# Substitutions in a nanobody designed against a Novosphingobium magnesium transporter

Target, a magnesium transporter from an unclassified Novosphingobium, possibly a single domain: MTLEEANQTLRSGDGDIRPIIDWLHDEDATVLLPLLLDAETRTSVLYILSELPARRIPAPLRAAIREMMPGLDGPERLWAEEVLSDFCE

Starting nanobody: QVQLQESGGGLVQPGGSLRLSCIASGRKLVFMLQGWFRQVPGKERTFVSGIKGLFGRPYYVNSVKGRFTISRDRAKNTVYLQMNSLKPEDTAVYYCAAMSFGRSSDYWGQGTQVTVSS

The two are predicted to dock like this:
């Protein structure tokens, strides 16, 4: 799967994200940074990142999420908090 | 098209229990979240509890933790909210909700009234 294919899936509203999550088990999740910063795909990216093990979330993504945290509420906030929590164990 | 239908609301005394159900029908979609919001007249809907899409991790706002339990039956396409130790402040219209991927793809039920009379 490519970043462009993932972007199209997230924008469709009907897309199955299971292939994206499977792809990210073998891919550096930093490739999602542009989609995390895009308001149209941010919620979906936060959800996807919250499904990954904490050690798989690279530092650039965590930094971006920390910067956006004050503006998040509801489910987006909950998923961002999960991503930023240090569950190394 | 996805349609959500709530049931199980009603009138109960403080300390009582109710179980809400939400049946999903129509197109099969993968949801990021399925759950419940509630609304008191004159205020915005607020999140109560939800189940995260793939693995079913539950979420609760602090005011309901330990009292409410959310669950999902995938075979029946149904989400449940078991509400125990109900308080007058839990009185609201409860809406079932599902968040799909993409822009503006949230689905809502019609609402069910829960009244906890003191």

The site is largely helical. Target I17, Y47, P75, L78 and W79 offer nonpolar surface, E51 and E82 add negative charge, and loops carry the acidic D14 and E40. All three of the nanobody's binding loops (CDR1 to CDR3) reach the site, as does its framework residue F47.

All structures and binding effects described here are computed, not measured in a laboratory. Residues are numbered sequentially along each chain, without an antibody numbering scheme. Each variant is built on and compared with the template, the best design up to that point.

## 1. Positions 33 and 59

L to D at position 33 (CDR1) with Y to Q at position 59 (CDR2) is predicted to reduce affinity sharply. In the template, L33 rests against target P75 and W79, while Y59 lies along target L78, W79 and E82 and hydrogen-bonds to the latter two. The variant yields no reliable bound structure. Replacing both side chains with polar ones plausibly strips the cover from this nonpolar patch.

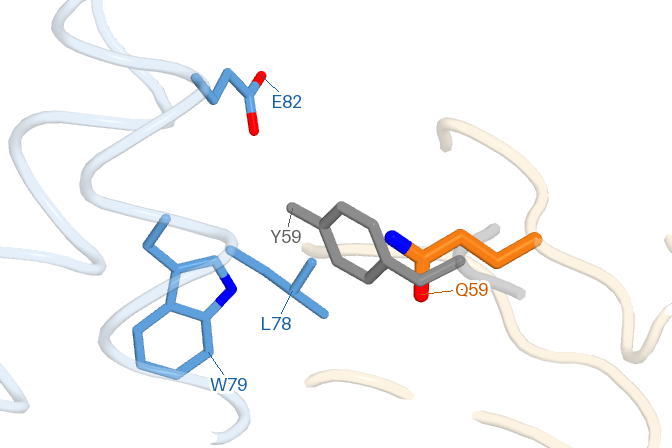
Y to Q at position 59 near target L78, W79 and E82, with the old side chain gray, the new one orange and target residues blue. Dashes in these pictures mark polar contacts in a single prediction; the description keeps to bonds found in a majority of the models.

## 2. Positions 57 and 101

Changing R to H at position 57 (CDR2) and F to Y at position 101 (CDR3) is neutral for predicted binding. H57 replaces a salt bridge to target E82 with a hydrogen bond. Y101 keeps target I17 and Y47 but leaves S44. These chemically related replacements appear tolerated, and the template stays.

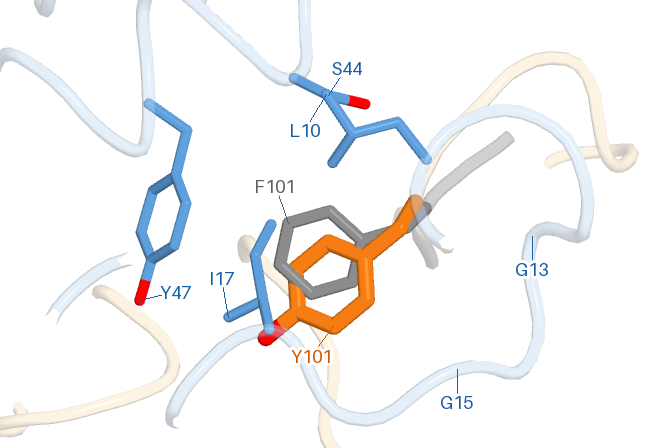
F to Y at position 101, with target L10, I17, S44 and Y47.

## 3. Positions 32 and 54

Computed affinity after M to I at position 32 (CDR1) and L to V at position 54 (CDR2) stands level with the template's. The shorter, branched I32 retains target Y47 and W79 but not T43 or S44. V54 loses the backbone hydrogen bond to target Y47. These losses carry no evident cost, but neither substitution is kept.

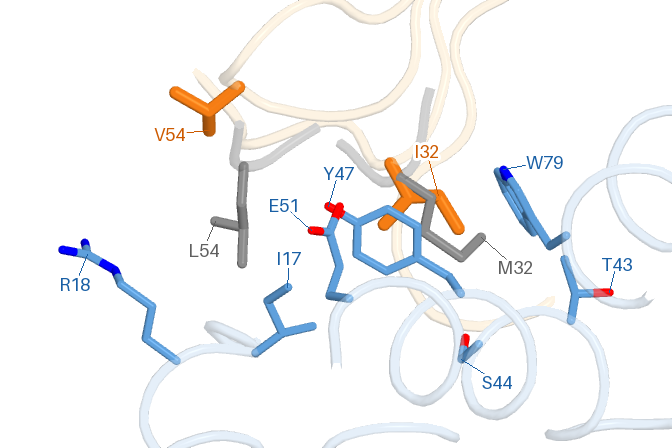
M to I at position 32 and L to V at position 54, with target T43, S44, Y47 and W79.

## 4. Positions 101 and 105

F to I at position 101 with S to Y at position 105, both in CDR3, is probably a wash for predicted binding. I101 trades target S44 and Y47 for L10 and G15, keeping I17. Where S105 grazed target G13, Y105 lies against target P75. The rearrangement brings no net gain, so the template is unchanged.

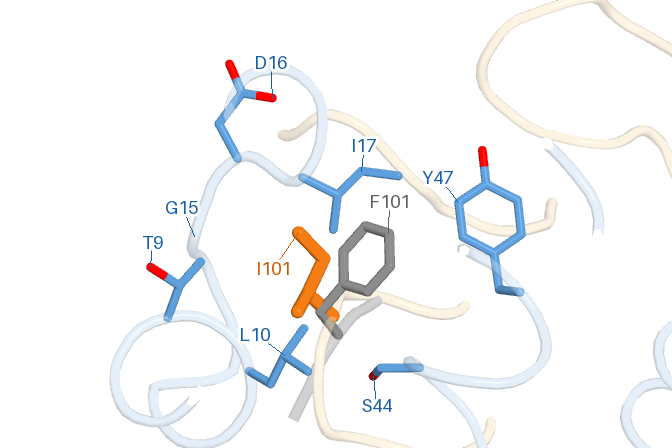
F to I at position 101, with target L10, G15, I17, S44 and Y47.

## 5. Positions 101 and 106

F to I at position 101 with D to Y at position 106 (CDR3) is predicted to enhance affinity. I101 again reaches target L10, G15 and I17, this time retaining Y47. Y106 brushes target P75, whereas D106 had no lasting contact. Removing a negative charge may suit this acidic target, though neither substitution is isolated. Both enter the template.

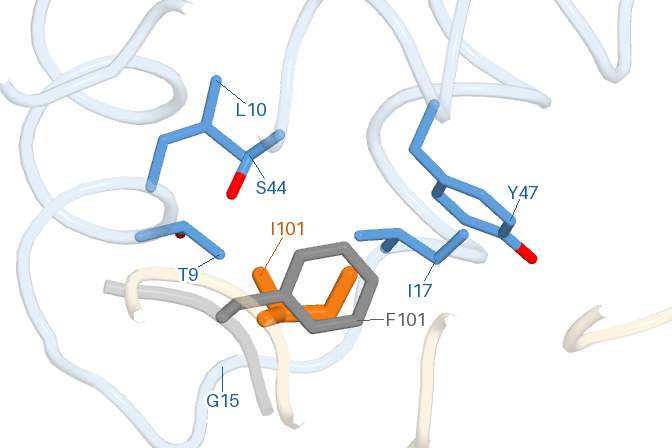
F to I at position 101, with target L10, G15, I17 and Y47.

## 6. Positions 54 and 59

Changing L to V at position 54 and Y to F at position 59 hurts predicted binding. V54 gives up backbone hydrogen bonds to target Y47 and E51. Without the hydroxyl, F59 cannot hydrogen-bond to target W79 or E82, and it also leaves L78. Lost polar anchoring is a plausible cause, and the pair is dropped.

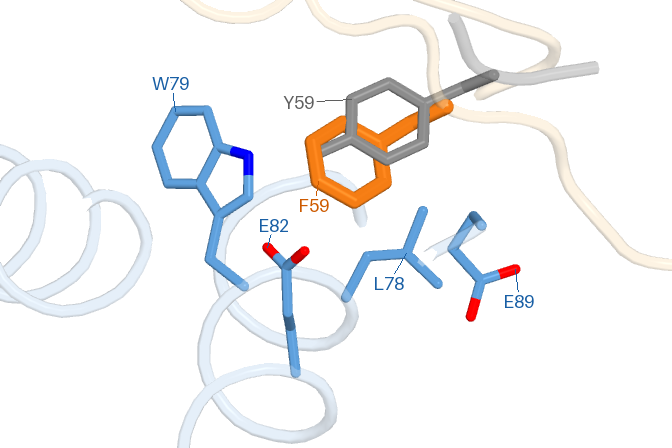
Y to F at position 59, with target L78, W79 and E82.

## 7. Position 55

Modelled affinity after F to N at position 55 (CDR2) rises above the template's. F55 merely lay against target E51. N55 keeps that contact and adds hydrogen bonds through its side chain and backbone. An amide likely suits the carboxylate better than a nonpolar ring does. This isolated substitution is carried forward.

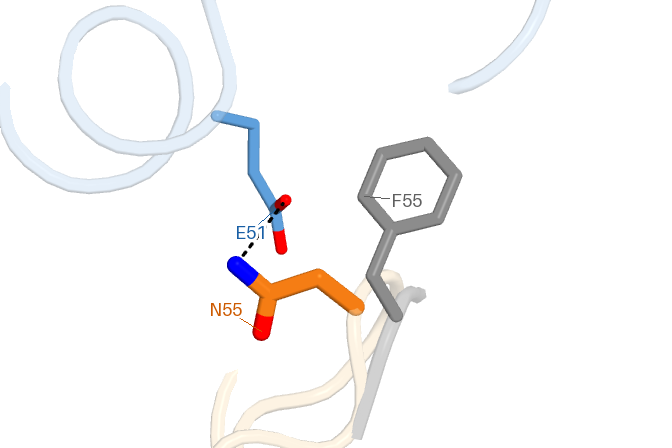
F to N at position 55, with target E51.

## 8. Positions 32 and 54

On the current template, M to I at position 32 with L to V at position 54 gives a large predicted impairment. I32 loses target S44, V54 loses target I17 and the backbone hydrogen bond to E51, and binder M99 leaves target P75. The same pair was neutral in variant 3, so its effect seems to depend on the surrounding residues. The template stays.

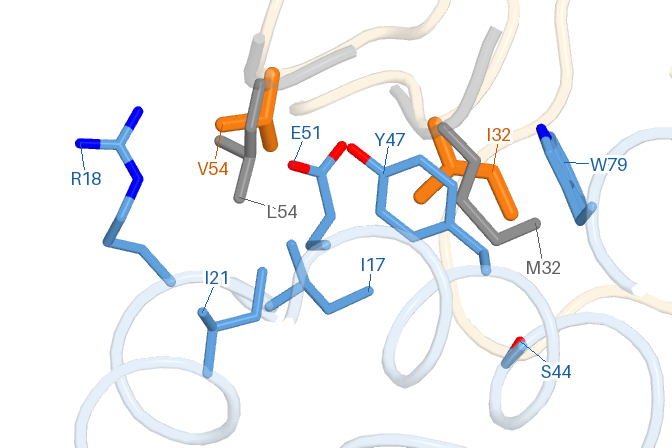
L to V at position 54 and M to I at position 32, with target I17, S44, Y47, E51 and W79.

## 9. Positions 28 and 32

K to L at position 28 (CDR1) with M to I at position 32 is predicted to reduce affinity. Neither residue at position 28 holds a contact. I32 again loses target S44, and binder M99 again leaves target P75. These shifts may matter, as may losing a positive charge against an acidic target. Neither substitution is retained.

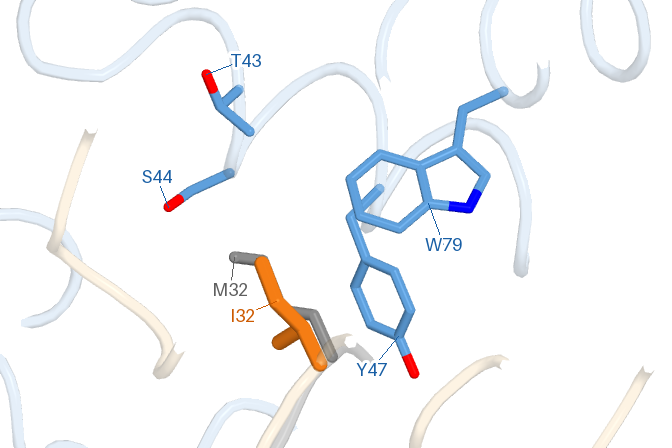
M to I at position 32, with target S44, Y47 and W79.

## 10. Positions 54 and 101

Changing L to F at position 54 and I to L at position 101 weakens computed binding. F54 reaches target I21 but loses the backbone hydrogen bond to E51. L101 keeps its nonpolar neighbours and gains a backbone hydrogen bond with target G13. The contacts do not clearly explain the decline, and the pair is discarded.

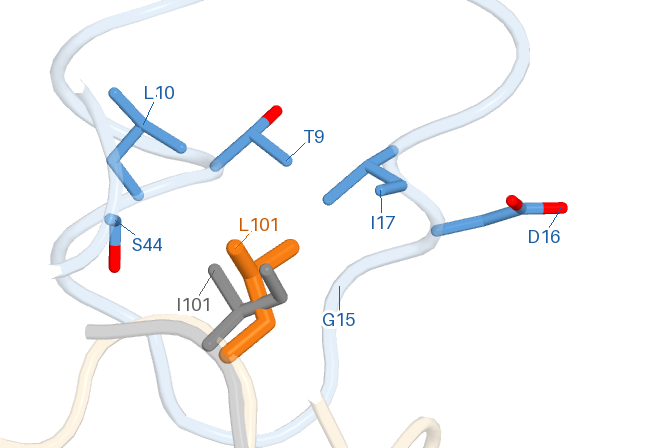
I to L at position 101, with target L10, G15 and I17.

## 11. Positions 53 and 104

Predicted affinity after G to L at position 53 (CDR2) and S to G at position 104 (CDR3) exceeds the template's. Before and after, position 53 only skims target Y47, and position 104 only skims target T43. Elsewhere, binder F47 gains target G74 and P75, and the backbone of binder M32 bonds to target Y47, while binder R27 loses its salt bridge to target D14. The benefit may be indirect, through loop shape. Both substitutions are kept.

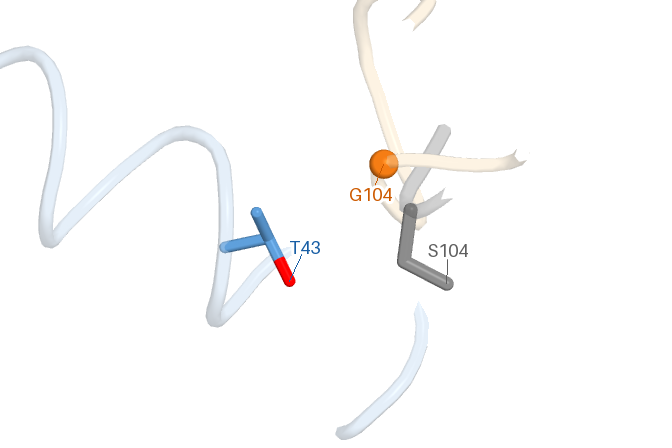
S to G at position 104, with target T43.

## 12. Positions 54 and 99

L to H at position 54 with M to Y at position 99 (CDR3) is a predicted impairment. H54 trades target R18 for I21 and hydrogen-bonds to Y47. M99 spanned target T43, P75 and W79, but Y99 keeps only T43. Binder G102 and R103 also lose backbone hydrogen bonds, suggesting that the rigid ring unsettles CDR3. The template stays.

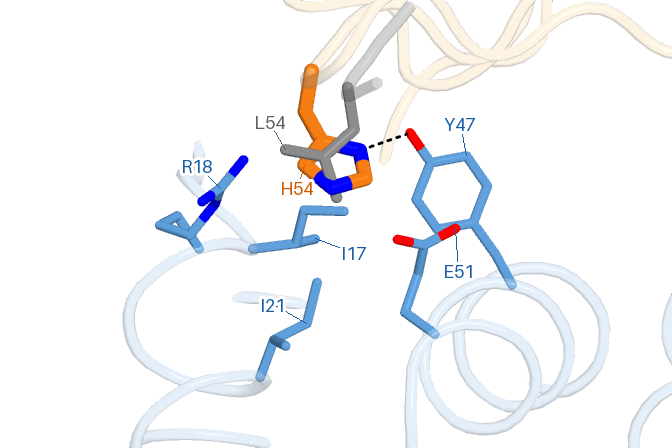
L to H at position 54, with target R18, I21, Y47 and E51.

## 13. Positions 59 and 101

Y to R at position 59 with I to L at position 101 is predicted to reduce affinity greatly. R59 forms a salt bridge with target E82 but abandons L78 and W79, and binder R57 loses its own bridge to E82. L101 exchanges target L10 for G15. Charge pairing apparently cannot replace the ring's packing, although L101 may share the cost. Both are dropped.

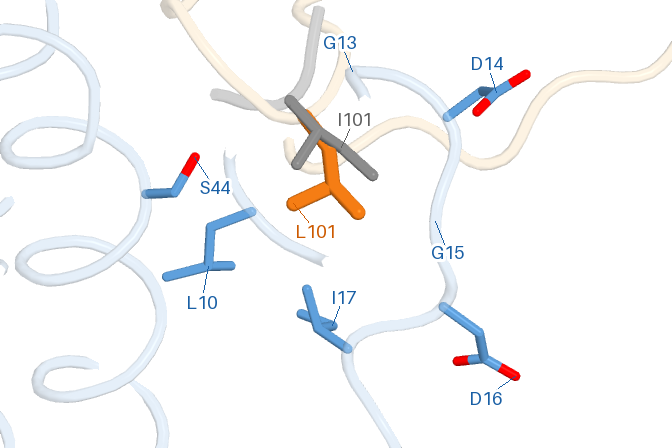
I to L at position 101, with target L10, G13, G15 and I17.

## 14. Positions 29 and 54

Changing L to S at position 29 (CDR1) and L to V at position 54 helps predicted binding. S29, like L29, sits just within reach of target D14, where a small polar residue may fit better. V54 keeps target R18, Y47 and E51 and adds a backbone hydrogen bond to Y47. Given valine's earlier results, any benefit from it probably depends on context. Both join the template.

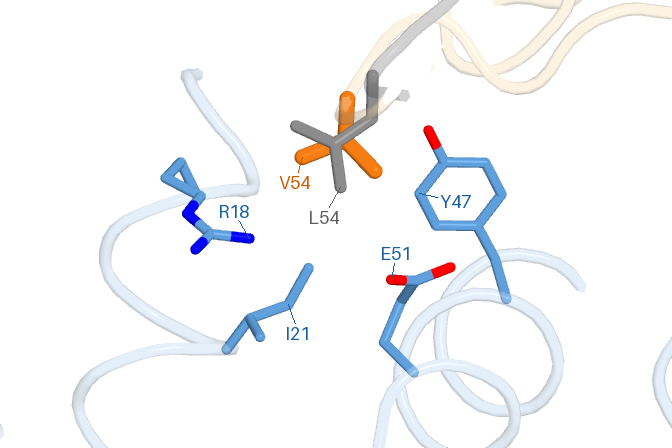
L to V at position 54, with target R18, Y47 and E51.

## 15. Position 101

Computed affinity after I to V at position 101 stands level with the template's. The smaller V101 keeps target L10 and I17 but loses G13 and G15, suggesting that the glycine contacts are dispensable here. The template retains I101.

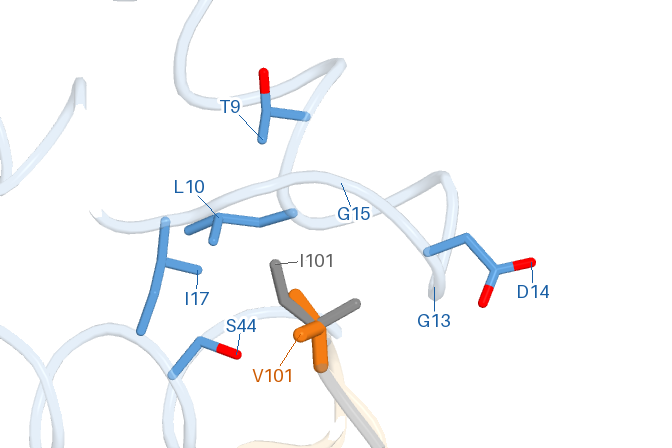
I to V at position 101, with target L10, G13, G15 and I17.

## 16. Positions 30 and 32

V to G at position 30 (CDR1) with M to I at position 32 is a predicted improvement. V30 pressed against target D14, whereas G30 only grazes the target loop from G13 to G15. I32 keeps target I17 and Y47 while releasing T43 and S44. Binder S29 now hydrogen-bonds to target D14, and the backbones of binder L53 and V54 gain bonds to target Y47 and R18, respectively. Glycine may let CDR1 settle in a way that accommodates I32. Both are kept.

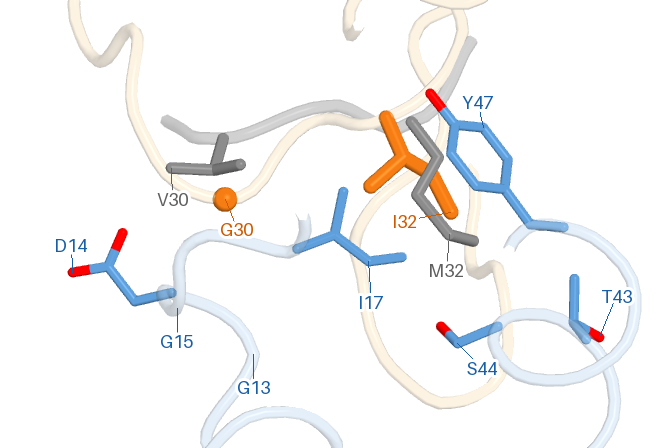
M to I at position 32 and V to G at position 30, with target D14, I17, T43, S44 and Y47.

## What the predictions favor

Variant 16 is the best design overall, with a confidently modelled interface and predicted binding far better than at the start.

Final nanobody: QVQLQESGGGLVQPGGSLRLSCIASGRKSGFILQGWFRQVPGKERTFVSGIKLVNGRPYYVNSVKGRFTISRDRAKNTVYLQMNSLKPEDTAVYYCAAMSIGRGSYYWGQGTQVTVSS

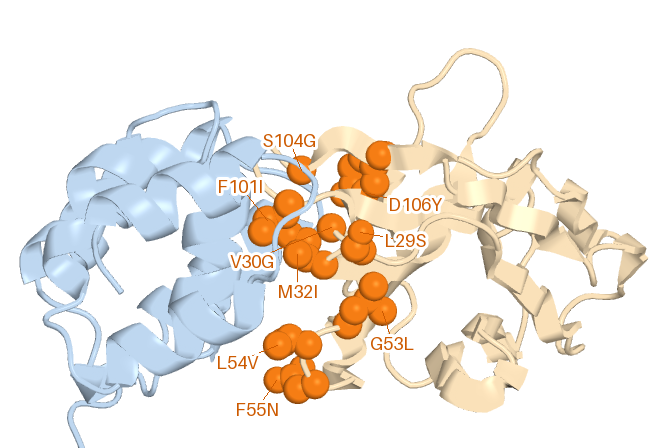
The final complex, with the target pale blue, the binder pale orange and side chains that differ from the start as orange spheres.

The predictions favor nonpolar cover over target P75, L78 and W79, supplied by binder L33, F47, Y59 and M99. Tyrosine suits position 59 because it combines a ring with a hydrogen bond to target E82. Binder I32 and V54 meet target Y47, although their value depends on the rest of the design. At position 101, isoleucine or valine fits target L10 and I17.

The acidic parts of the site favor polar partners. Asparagine at position 55, facing target E51, is the only gain traced to a single substitution. Binder K52 and R57 also pair with E51, binder R103 with target E40, and binder S29 with target D14. Glycines at positions 30 and 104 accompany gains, perhaps by easing loop fit.

The changes to avoid, all seen only in pairs, are replacing Y59, introducing aspartate at position 33, placing rings at positions 54 or 99, and using leucine at position 101.